A nanobody against phosphoribosylformylglycinamidine synthase, edit by edit

The starting design is a nanobody that lies against a helix and a neighbouring strand of its target, phosphoribosylformylglycinamidine synthase from Streptosporangiaceae (possibly just one domain). Every structure and binding outcome here comes from computation, not experiment.

Target: MLIQLTMRKAHGLPMPGSPVDGIRIMALLPSRWHKDLTQATGDIVIRVRTDESTTTAQVRAVVTEILTNPEVDNWELVTCRTLLAKNHEEDAAEGGNQ

Starting design: QVQLVESGGGLVQAGGSLRLSCAASGFTGSVNDSGWYRQAPGKQRELVAAIISDGRTVYADFVEGRFTISRGNAKNTVYLQMNSLSVEDTAVYYCATAIKPPGLSPPGYWGQGTQVTVSS

Here is the predicted structure of the unmutated complex.
Amino acid sequence: MLIQLTMRKAHGLPMPGSPVDGIRIMALLPSRWHKDLTQATGDIVIRVRTDESTTTAQVRAVVTEILTNPEVDNWELVTCRTLLAKNHEEDAAEGGNQ
Amino acid sequence: QVQLVESGGGLVQAGGSLRLSCAASGFTGSVNDSGWYRQAPGKQRELVAAIISDGRTVYADFVEGRFTISRGNAKNTVYLQMNSLSVEDTAVYYCATAIKPPGLSPPGYWGQGTQVTVSS
Repeated sequence: MLIQLTMRKAHGLPMPGSPVDGIRIMALLPSRWHKDLTQATGDIVIRVRTDESTTTAQVRAVVTEILTNPEVDNWELVTCRTLLAKNHEEDAAEGGNQ
Repeated sequence: QVQLVESGGGLVQAGGSLRLSCAASGFTGSVNDSGWYRQAPGKQRELVAAIISDGRTVYADFVEGRFTISRGNAKNTVYLQMNSLSVEDTAVYYCATAIKPPGLSPPGYWGQGTQVTVSS
């Protein structure tokens, strides 16, 4: 399953992100997931490939826990979307509503 | 005070190799999480490779096993060994690093970049 994570600085104003924050978040993700940091300036965007048994909700829960780490707790998960051929956005419906 | 100086870029023929270096200075402590990024004209800056404080490495998919990131012994230097270069690797390459301990403010630092040009 391919999932796209979008994270944004928690402050009210857009601020340039650290060039290493995306790397730190990548390092905290489970090592079994294949990961690609596709955007590291502004919002942080990471694409994650998981096995078939891992759900979008499980990925969201893992990332939410990671963003409690003091080194990266300035970041909020804005979206967590499954990138399937036809239904990219359906499994991420809860991401924006918490 | 913190300075990142990239070197090792230049012109190289396709199939060739280059070794990029990033020397960090102007601080007490050690280099922490580090990475190499690149930016071609008209494109977004993209991660090439990263090395975490615990020694783990991360590579972008387009690297395809051709590049190796490493850290120098006892020195505040990060390397990118680039082999089997192709025209698509032409870009400005930027070093980025954090410092441990970080001090009060800075989350991380960019270098000024080094040009890599691959000719056919």

Residues are numbered sequentially along each chain, not by an antibody scheme. The binder's Tyr37, Leu47, Ala50 and Ile52 surround Ile23 on the target helix. Binder Ala98 meets target Val20, while binder Ala96 and Trp110 rest on target Pro19, in the loop just before the helix. Among the polar contacts, binder Asp33 forms a salt bridge with target Arg24, and binder Tyr37 hydrogen-bonds to the backbone of target Pro19.

1. Does changing alanine 50 to tyrosine weaken or strengthen the binder's association with the target? It is predicted to weaken it greatly. Ala50, in CDR2, sets a single methyl group against target Ile23. With tyrosine the binder cannot be placed reliably, which suggests that the large ring does not fit.

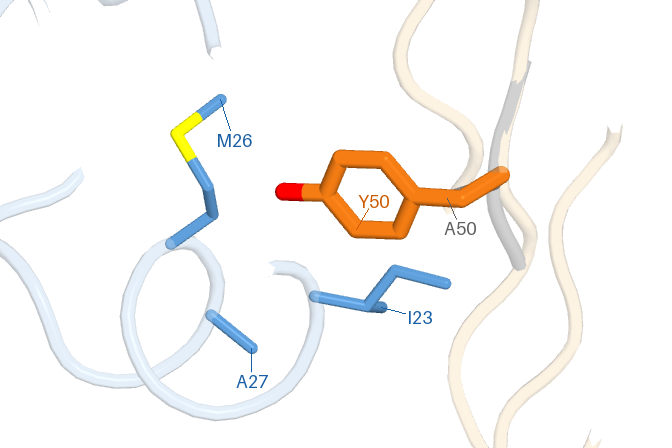
Alanine 50 to tyrosine, with the old side chain in gray, the new one in orange, and target Ile23, Met26 and Ala27 in blue. In every panel, a dashed line is a polar contact in that particular model; the description keeps to bonds found in a majority of the models.

2. Is the alanine 50 to phenylalanine mutant an improvement over the running best? No, it is a predicted step backward. The ring reaches target Val20 as well as Ile23, but binder Tyr37 comes off Ile23, and binder Ile52 and Arg56 come off target Ala27. The added bulk seems to displace its neighbours, and the starting design stands.

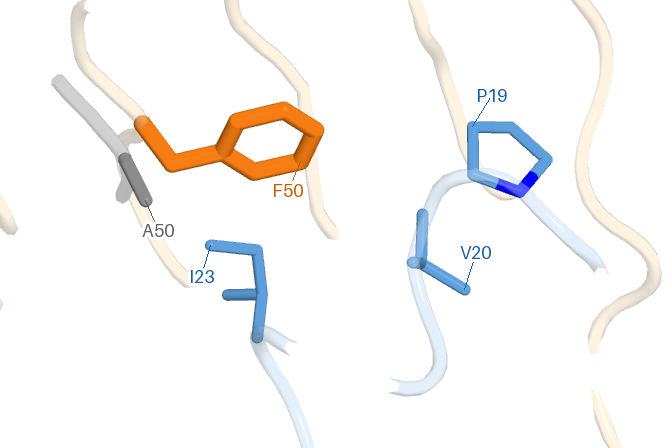
Alanine 50 to phenylalanine, with target Pro19, Val20 and Ile23.

3. Does valine 58 to isoleucine strengthen binding? Yes, predicted binding is stronger, and this mutant becomes the running best. Val58 in CDR2 only grazes target Met26, whereas isoleucine, one carbon larger, settles against it. That hydrophobic contact apparently outweighs the loss of packing between binder Ile52 and target Ile23.

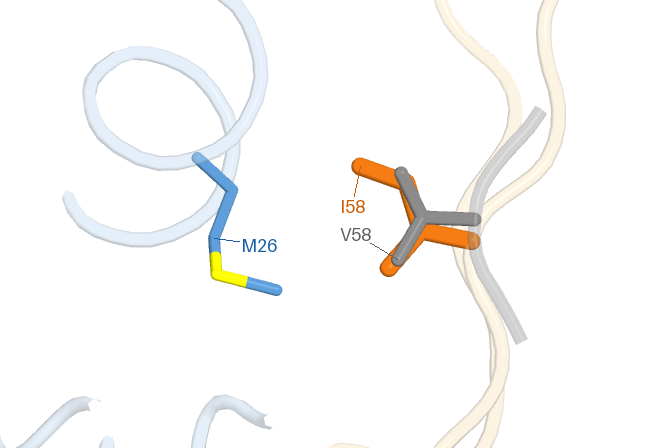
Valine 58 to isoleucine, with target Met26.

4. Do isoleucine 52 to glycine and glycine 108 to alanine together weaken or strengthen the association? They weaken the modelled association sharply, leaving no dependable placement. The first edit removes a side chain resting on target Ala27. The second adds a methyl where CDR3 skims target Ser18, Pro19 and Val20. Lost packing, crowding or both could be responsible.

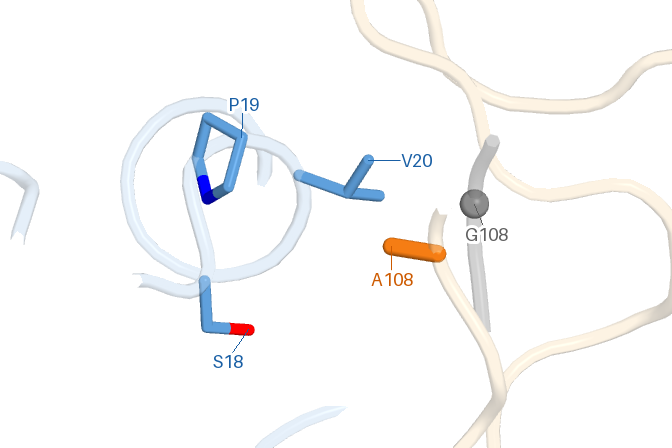
Glycine 108 to alanine, with target Ser18, Pro19 and Val20.

5. Is the mutant with serine 34 to phenylalanine and glycine 35 to leucine an improvement? No, predicted binding is far worse. Both small CDR1 residues lie just within reach of target Ile23, and their bulky replacements yield no convincing complex. They may crowd the helix or disturb the nanobody's own fold.

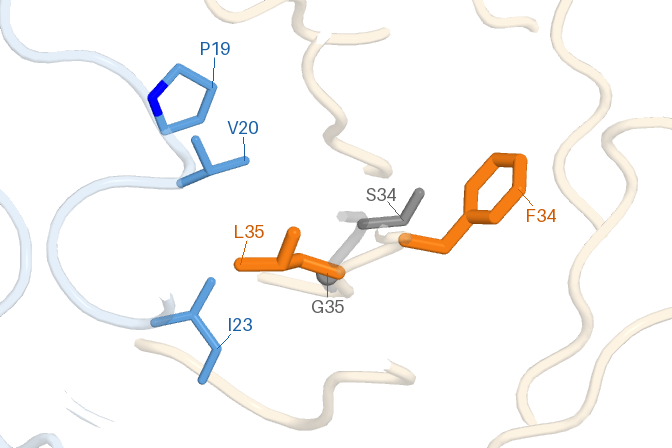
Glycine 35 to leucine and serine 34 to phenylalanine, with target Pro19, Val20 and Ile23.

6. Do aspartate 33 to tryptophan and alanine 50 to aspartate strengthen binding? No, binding is expected to be much weaker, and the binder's position becomes uncertain. Tryptophan cannot keep the salt bridge to target Arg24, and aspartate puts a charge where a methyl met target Ile23. Burying an unpaired charge is usually costly, though the two effects cannot be separated here.

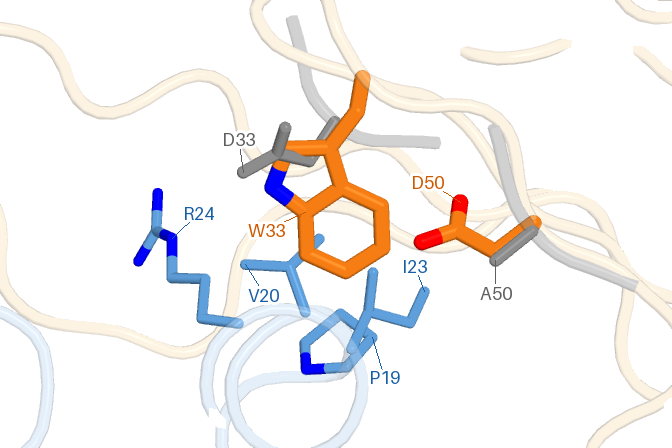
Aspartate 33 to tryptophan and alanine 50 to aspartate, laid onto the earlier design's pose, with target Pro19, Val20, Ile23 and Arg24.

7. Do isoleucine 58 to valine and glycine 108 to aspartate weaken or strengthen the association? They are predicted to weaken it greatly. Val58 still meets target Met26, and Asp108 lies against target Ser18 and Pro19, hydrogen-bonding to the Ser18 backbone. However, the binder shifts on the target, so these new contacts may come at the expense of the overall fit.

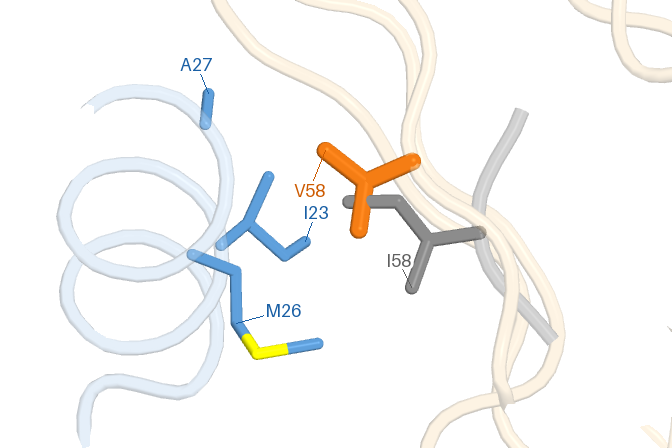
Isoleucine 58 to valine, with target Ile23, Met26 and Ala27.

8. Is the mutant with aspartate 33 to isoleucine and proline 106 to glutamate an improvement? Yes, it is a predicted improvement, and both edits join the running best. Ile33 trades the salt bridge for packing against target Val20, Ile23 and Arg24, while binder Ile52 leaves target Ala27. Position 106 has no lasting target contact before or after. A nonpolar side chain plausibly suits this largely hydrophobic helix face, but neither edit is tested alone.

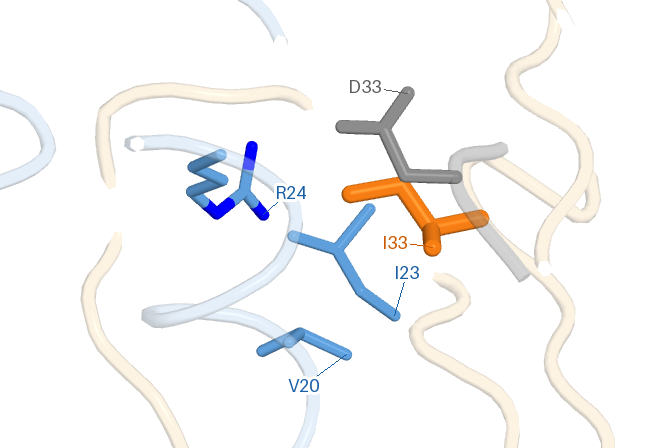
Aspartate 33 to isoleucine, with target Val20, Ile23 and Arg24.

9. Do isoleucine 33 to valine and isoleucine 52 to threonine strengthen binding? No, computed binding is much weaker. The shorter Val33 keeps target Ile23 but loses Val20 and Arg24. Ile52, which rests on target Ile23 in the running best, becomes a threonine that merely brushes target Ala27. The binder moves, and its Asp61 loses a backbone hydrogen bond with target Asp36. Together the smaller side chains seem to cover too little of the helix.

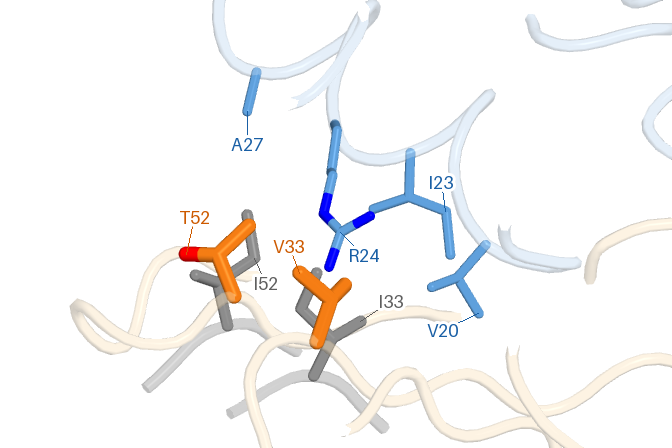
Isoleucine 33 to valine and isoleucine 52 to threonine, with target Val20, Ile23, Arg24 and Ala27.

10. Do serine 105 to proline and proline 107 to glutamate weaken or strengthen the association? They strengthen the predicted association, and both are carried forward. Neither CDR3 position touches the target consistently, before or after. The gains are in the framework: binder Arg45 and Leu47 form backbone-to-backbone hydrogen bonds with target Ala40 and Leu37 respectively, and binder Glu46 meets target Thr38. Moving a proline may reshape CDR3 so that the framework sits better along the target strand.

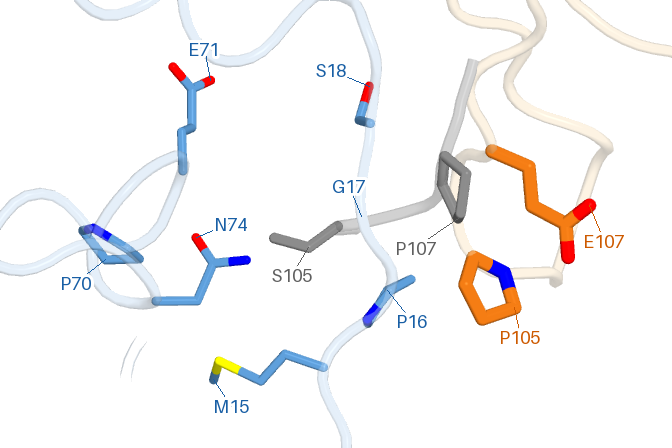
Proline 107 to glutamate and serine 105 to proline, with target Met15 through Ser18, Pro70, Glu71 and Asn74.

11. Is the mutant with glutamate 106 to aspartate and glycine 108 to phenylalanine an improvement? No, it is predicted to be a large step backward. In the running best, Glu106 now forms a salt bridge with target Arg24, and aspartate preserves it. Phe108 presses on target Pro19 and Val20, but binder Tyr37 trades packing on target Ile23 and Ala40 for Pro19, and binder Arg45 loses its backbone bond. The ring may act as a wedge.

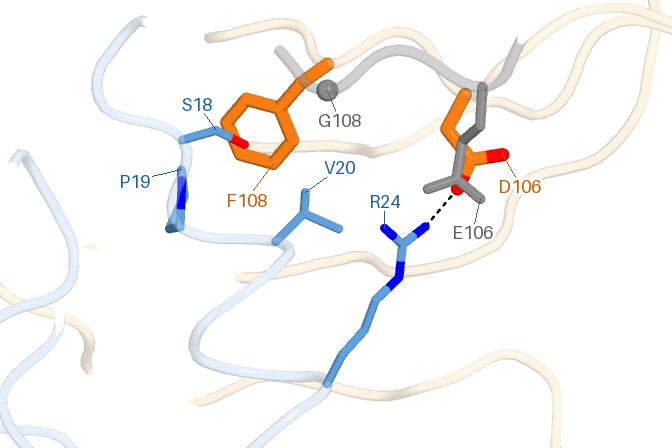
Glycine 108 to phenylalanine and glutamate 106 to aspartate, with target Ser18, Pro19, Val20 and Arg24.

12. Do serine 53 to lysine and proline 102 to valine strengthen binding? No, modelled binding is far weaker. Neither position holds a target contact in either design, yet the contacts that binder Arg45, Glu46 and Leu47 gain in mutant 10 disappear. A change in loop shape is possible, but the local contacts do not explain it.

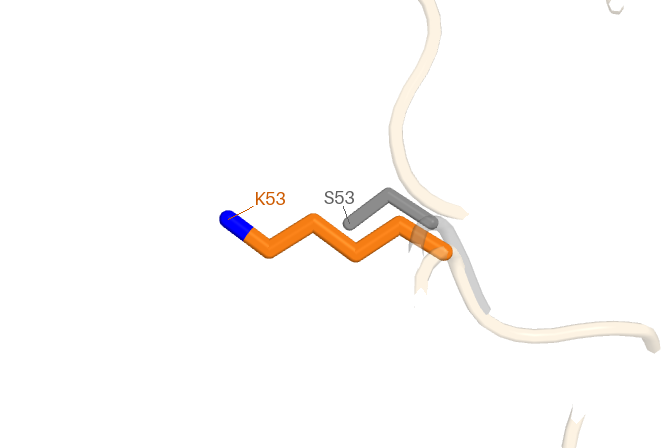
Serine 53 to lysine, with no target residue near enough to draw.

13. Do alanine 50 to leucine and threonine 97 to valine weaken or strengthen the association? They are expected to weaken it severely, and no reliable complex emerges. Thr97 only grazes target Val20, and valine is about the same size. Leucine adds bulk against target Ile23, making it the likelier cause given mutants 1 and 2.

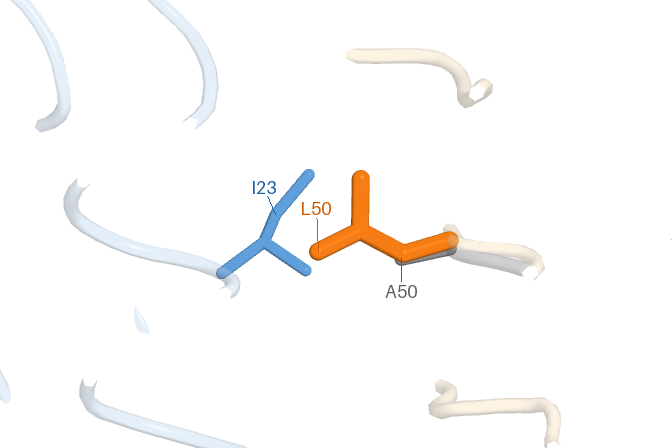
Alanine 50 to leucine, laid onto the earlier design's pose, with target Ile23.

14. Is the mutant with serine 34 to glycine and tyrosine 109 to alanine an improvement? No, predicted binding falls a long way. Position 34 has no stable target contact either way, and position 109 still skims target Pro19, though binder Ile58 loses a contact with target Ala27. This explains little of the drop; the removed side chains may support the binder's own loops.

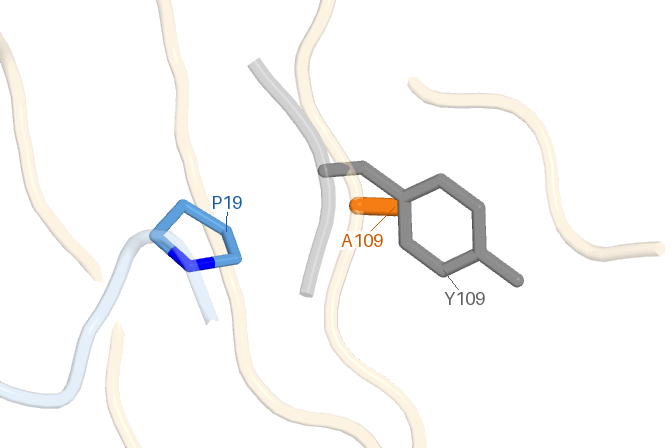
Tyrosine 109 to alanine, with target Pro19.

15. Do arginine 56 to serine and threonine 97 to leucine strengthen binding? No, predicted binding stays about the same, and neither edit is kept. Position 56 gives up what is by now a faint contact with target Ala27, and Leu97 remains at the fringe of target Val20. Neither side chain appears to contribute much.

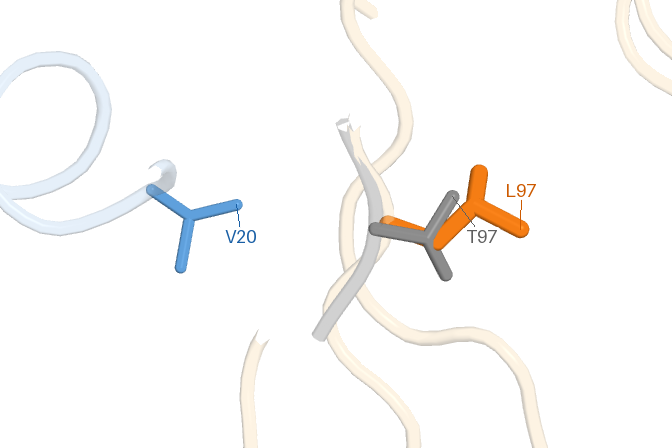
Threonine 97 to leucine, with target Val20.

16. Does alanine 98 to tryptophan weaken or strengthen the association? It weakens the computed association greatly. Ala98 fits against target Val20, and tryptophan spreads onto Ser18 and Pro19 as well. The binder shifts: its Tyr37 loses both the hydrogen bond to target Pro19 and its packing on target Ala40, and its Gln44 leaves target Gln39. The indole probably needs more room than this site offers.

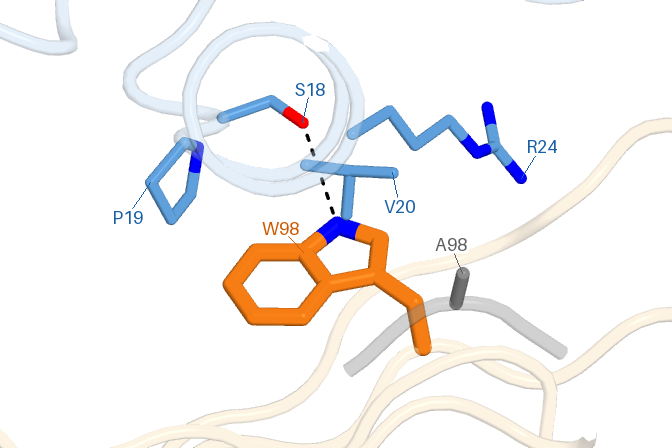
Alanine 98 to tryptophan, with target Ser18, Pro19, Val20 and Arg24.

17. Is the mutant with glycine 35 to valine and threonine 97 to tryptophan an improvement? No, it is a large predicted setback. Val35 and Ile52 of the binder gain contact with target Ile23, while binder Tyr37 moves its packing from there to target Pro19. Binder Arg45 loses its backbone bond and binder Glu46 leaves target Thr38. Trp97 hardly reaches target Pro19 and Val20, so crowding at position 35 is plausible but unproven.

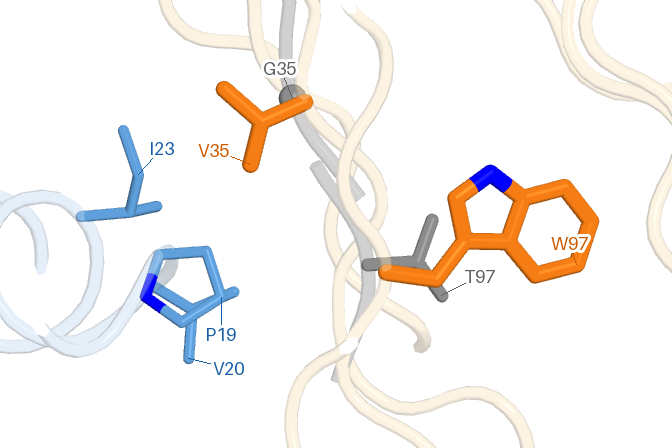
Glycine 35 to valine and threonine 97 to tryptophan, with target Pro19, Val20 and Ile23.

18. Does tyrosine 109 to phenylalanine strengthen binding? No, modelled binding is on par with the running best, which keeps its tyrosine. Either ring only brushes target Pro19, so the hydroxyl seems dispensable.

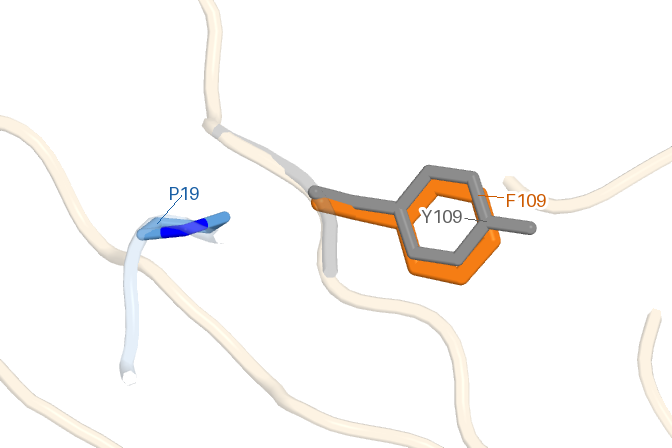
Tyrosine 109 to phenylalanine, with target Pro19.

19. Does alanine 98 to leucine weaken or strengthen the association? It is predicted to weaken it sharply. Leucine keeps target Val20 and adds Arg24, but the framework contacts gained in mutant 10 are lost, and binder Glu106 comes near the like charge of target Glu71. As with tryptophan, a larger side chain here seems to unseat the framework.

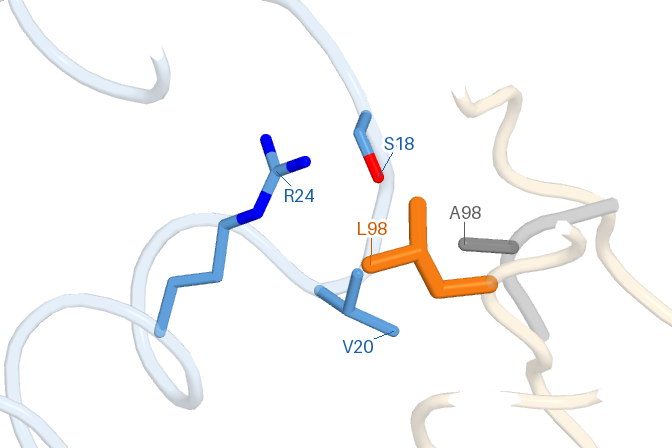
Alanine 98 to leucine, with target Ser18, Val20 and Arg24.

The best design overall is mutant 10, with a confidently modelled interface and far better predicted binding than the start. It carries aspartate 33 to isoleucine, valine 58 to isoleucine, serine 105 to proline, proline 106 to glutamate and proline 107 to glutamate.

Final design: QVQLVESGGGLVQAGGSLRLSCAASGFTGSVNISGWYRQAPGKQRELVAAIISDGRTIYADFVEGRFTISRGNAKNTVYLQMNSLSVEDTAVYYCATAIKPPGLPEEGYWGQGTQVTVSS

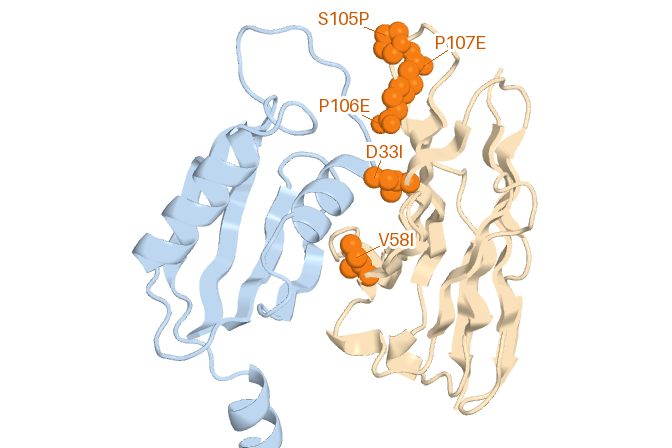
The whole final complex, with the target in pale blue, the binder in pale orange, and side chains that differ from the start as orange spheres.

The predictions favor a close hydrophobic fit around the target helix. Isoleucine suits binder position 58, against target Met26 and Ala27, and apparently position 33, against target Val20, Ile23 and Arg24. Binder Tyr37 and Leu47 also meet Ile23, while binder Ala96 and Trp110 cover target Pro19. Around this core, the favored design has an acidic side chain at 106 paired with target Arg24, and backbone hydrogen bonds from binder Arg45 and Leu47 to target Ala40 and Leu37.

The predictions also favor keeping alanine at binder positions 50 and 98, and probably glycine at 35 and 108, although those glycines are only ever edited alongside another residue. They argue against shrinking 33 and 52 together, and for care with loop residues that never touch the target. Above all, they disfavor bulk that gains a local contact while pulling the binder's Tyr37 or the neighbouring framework out of place.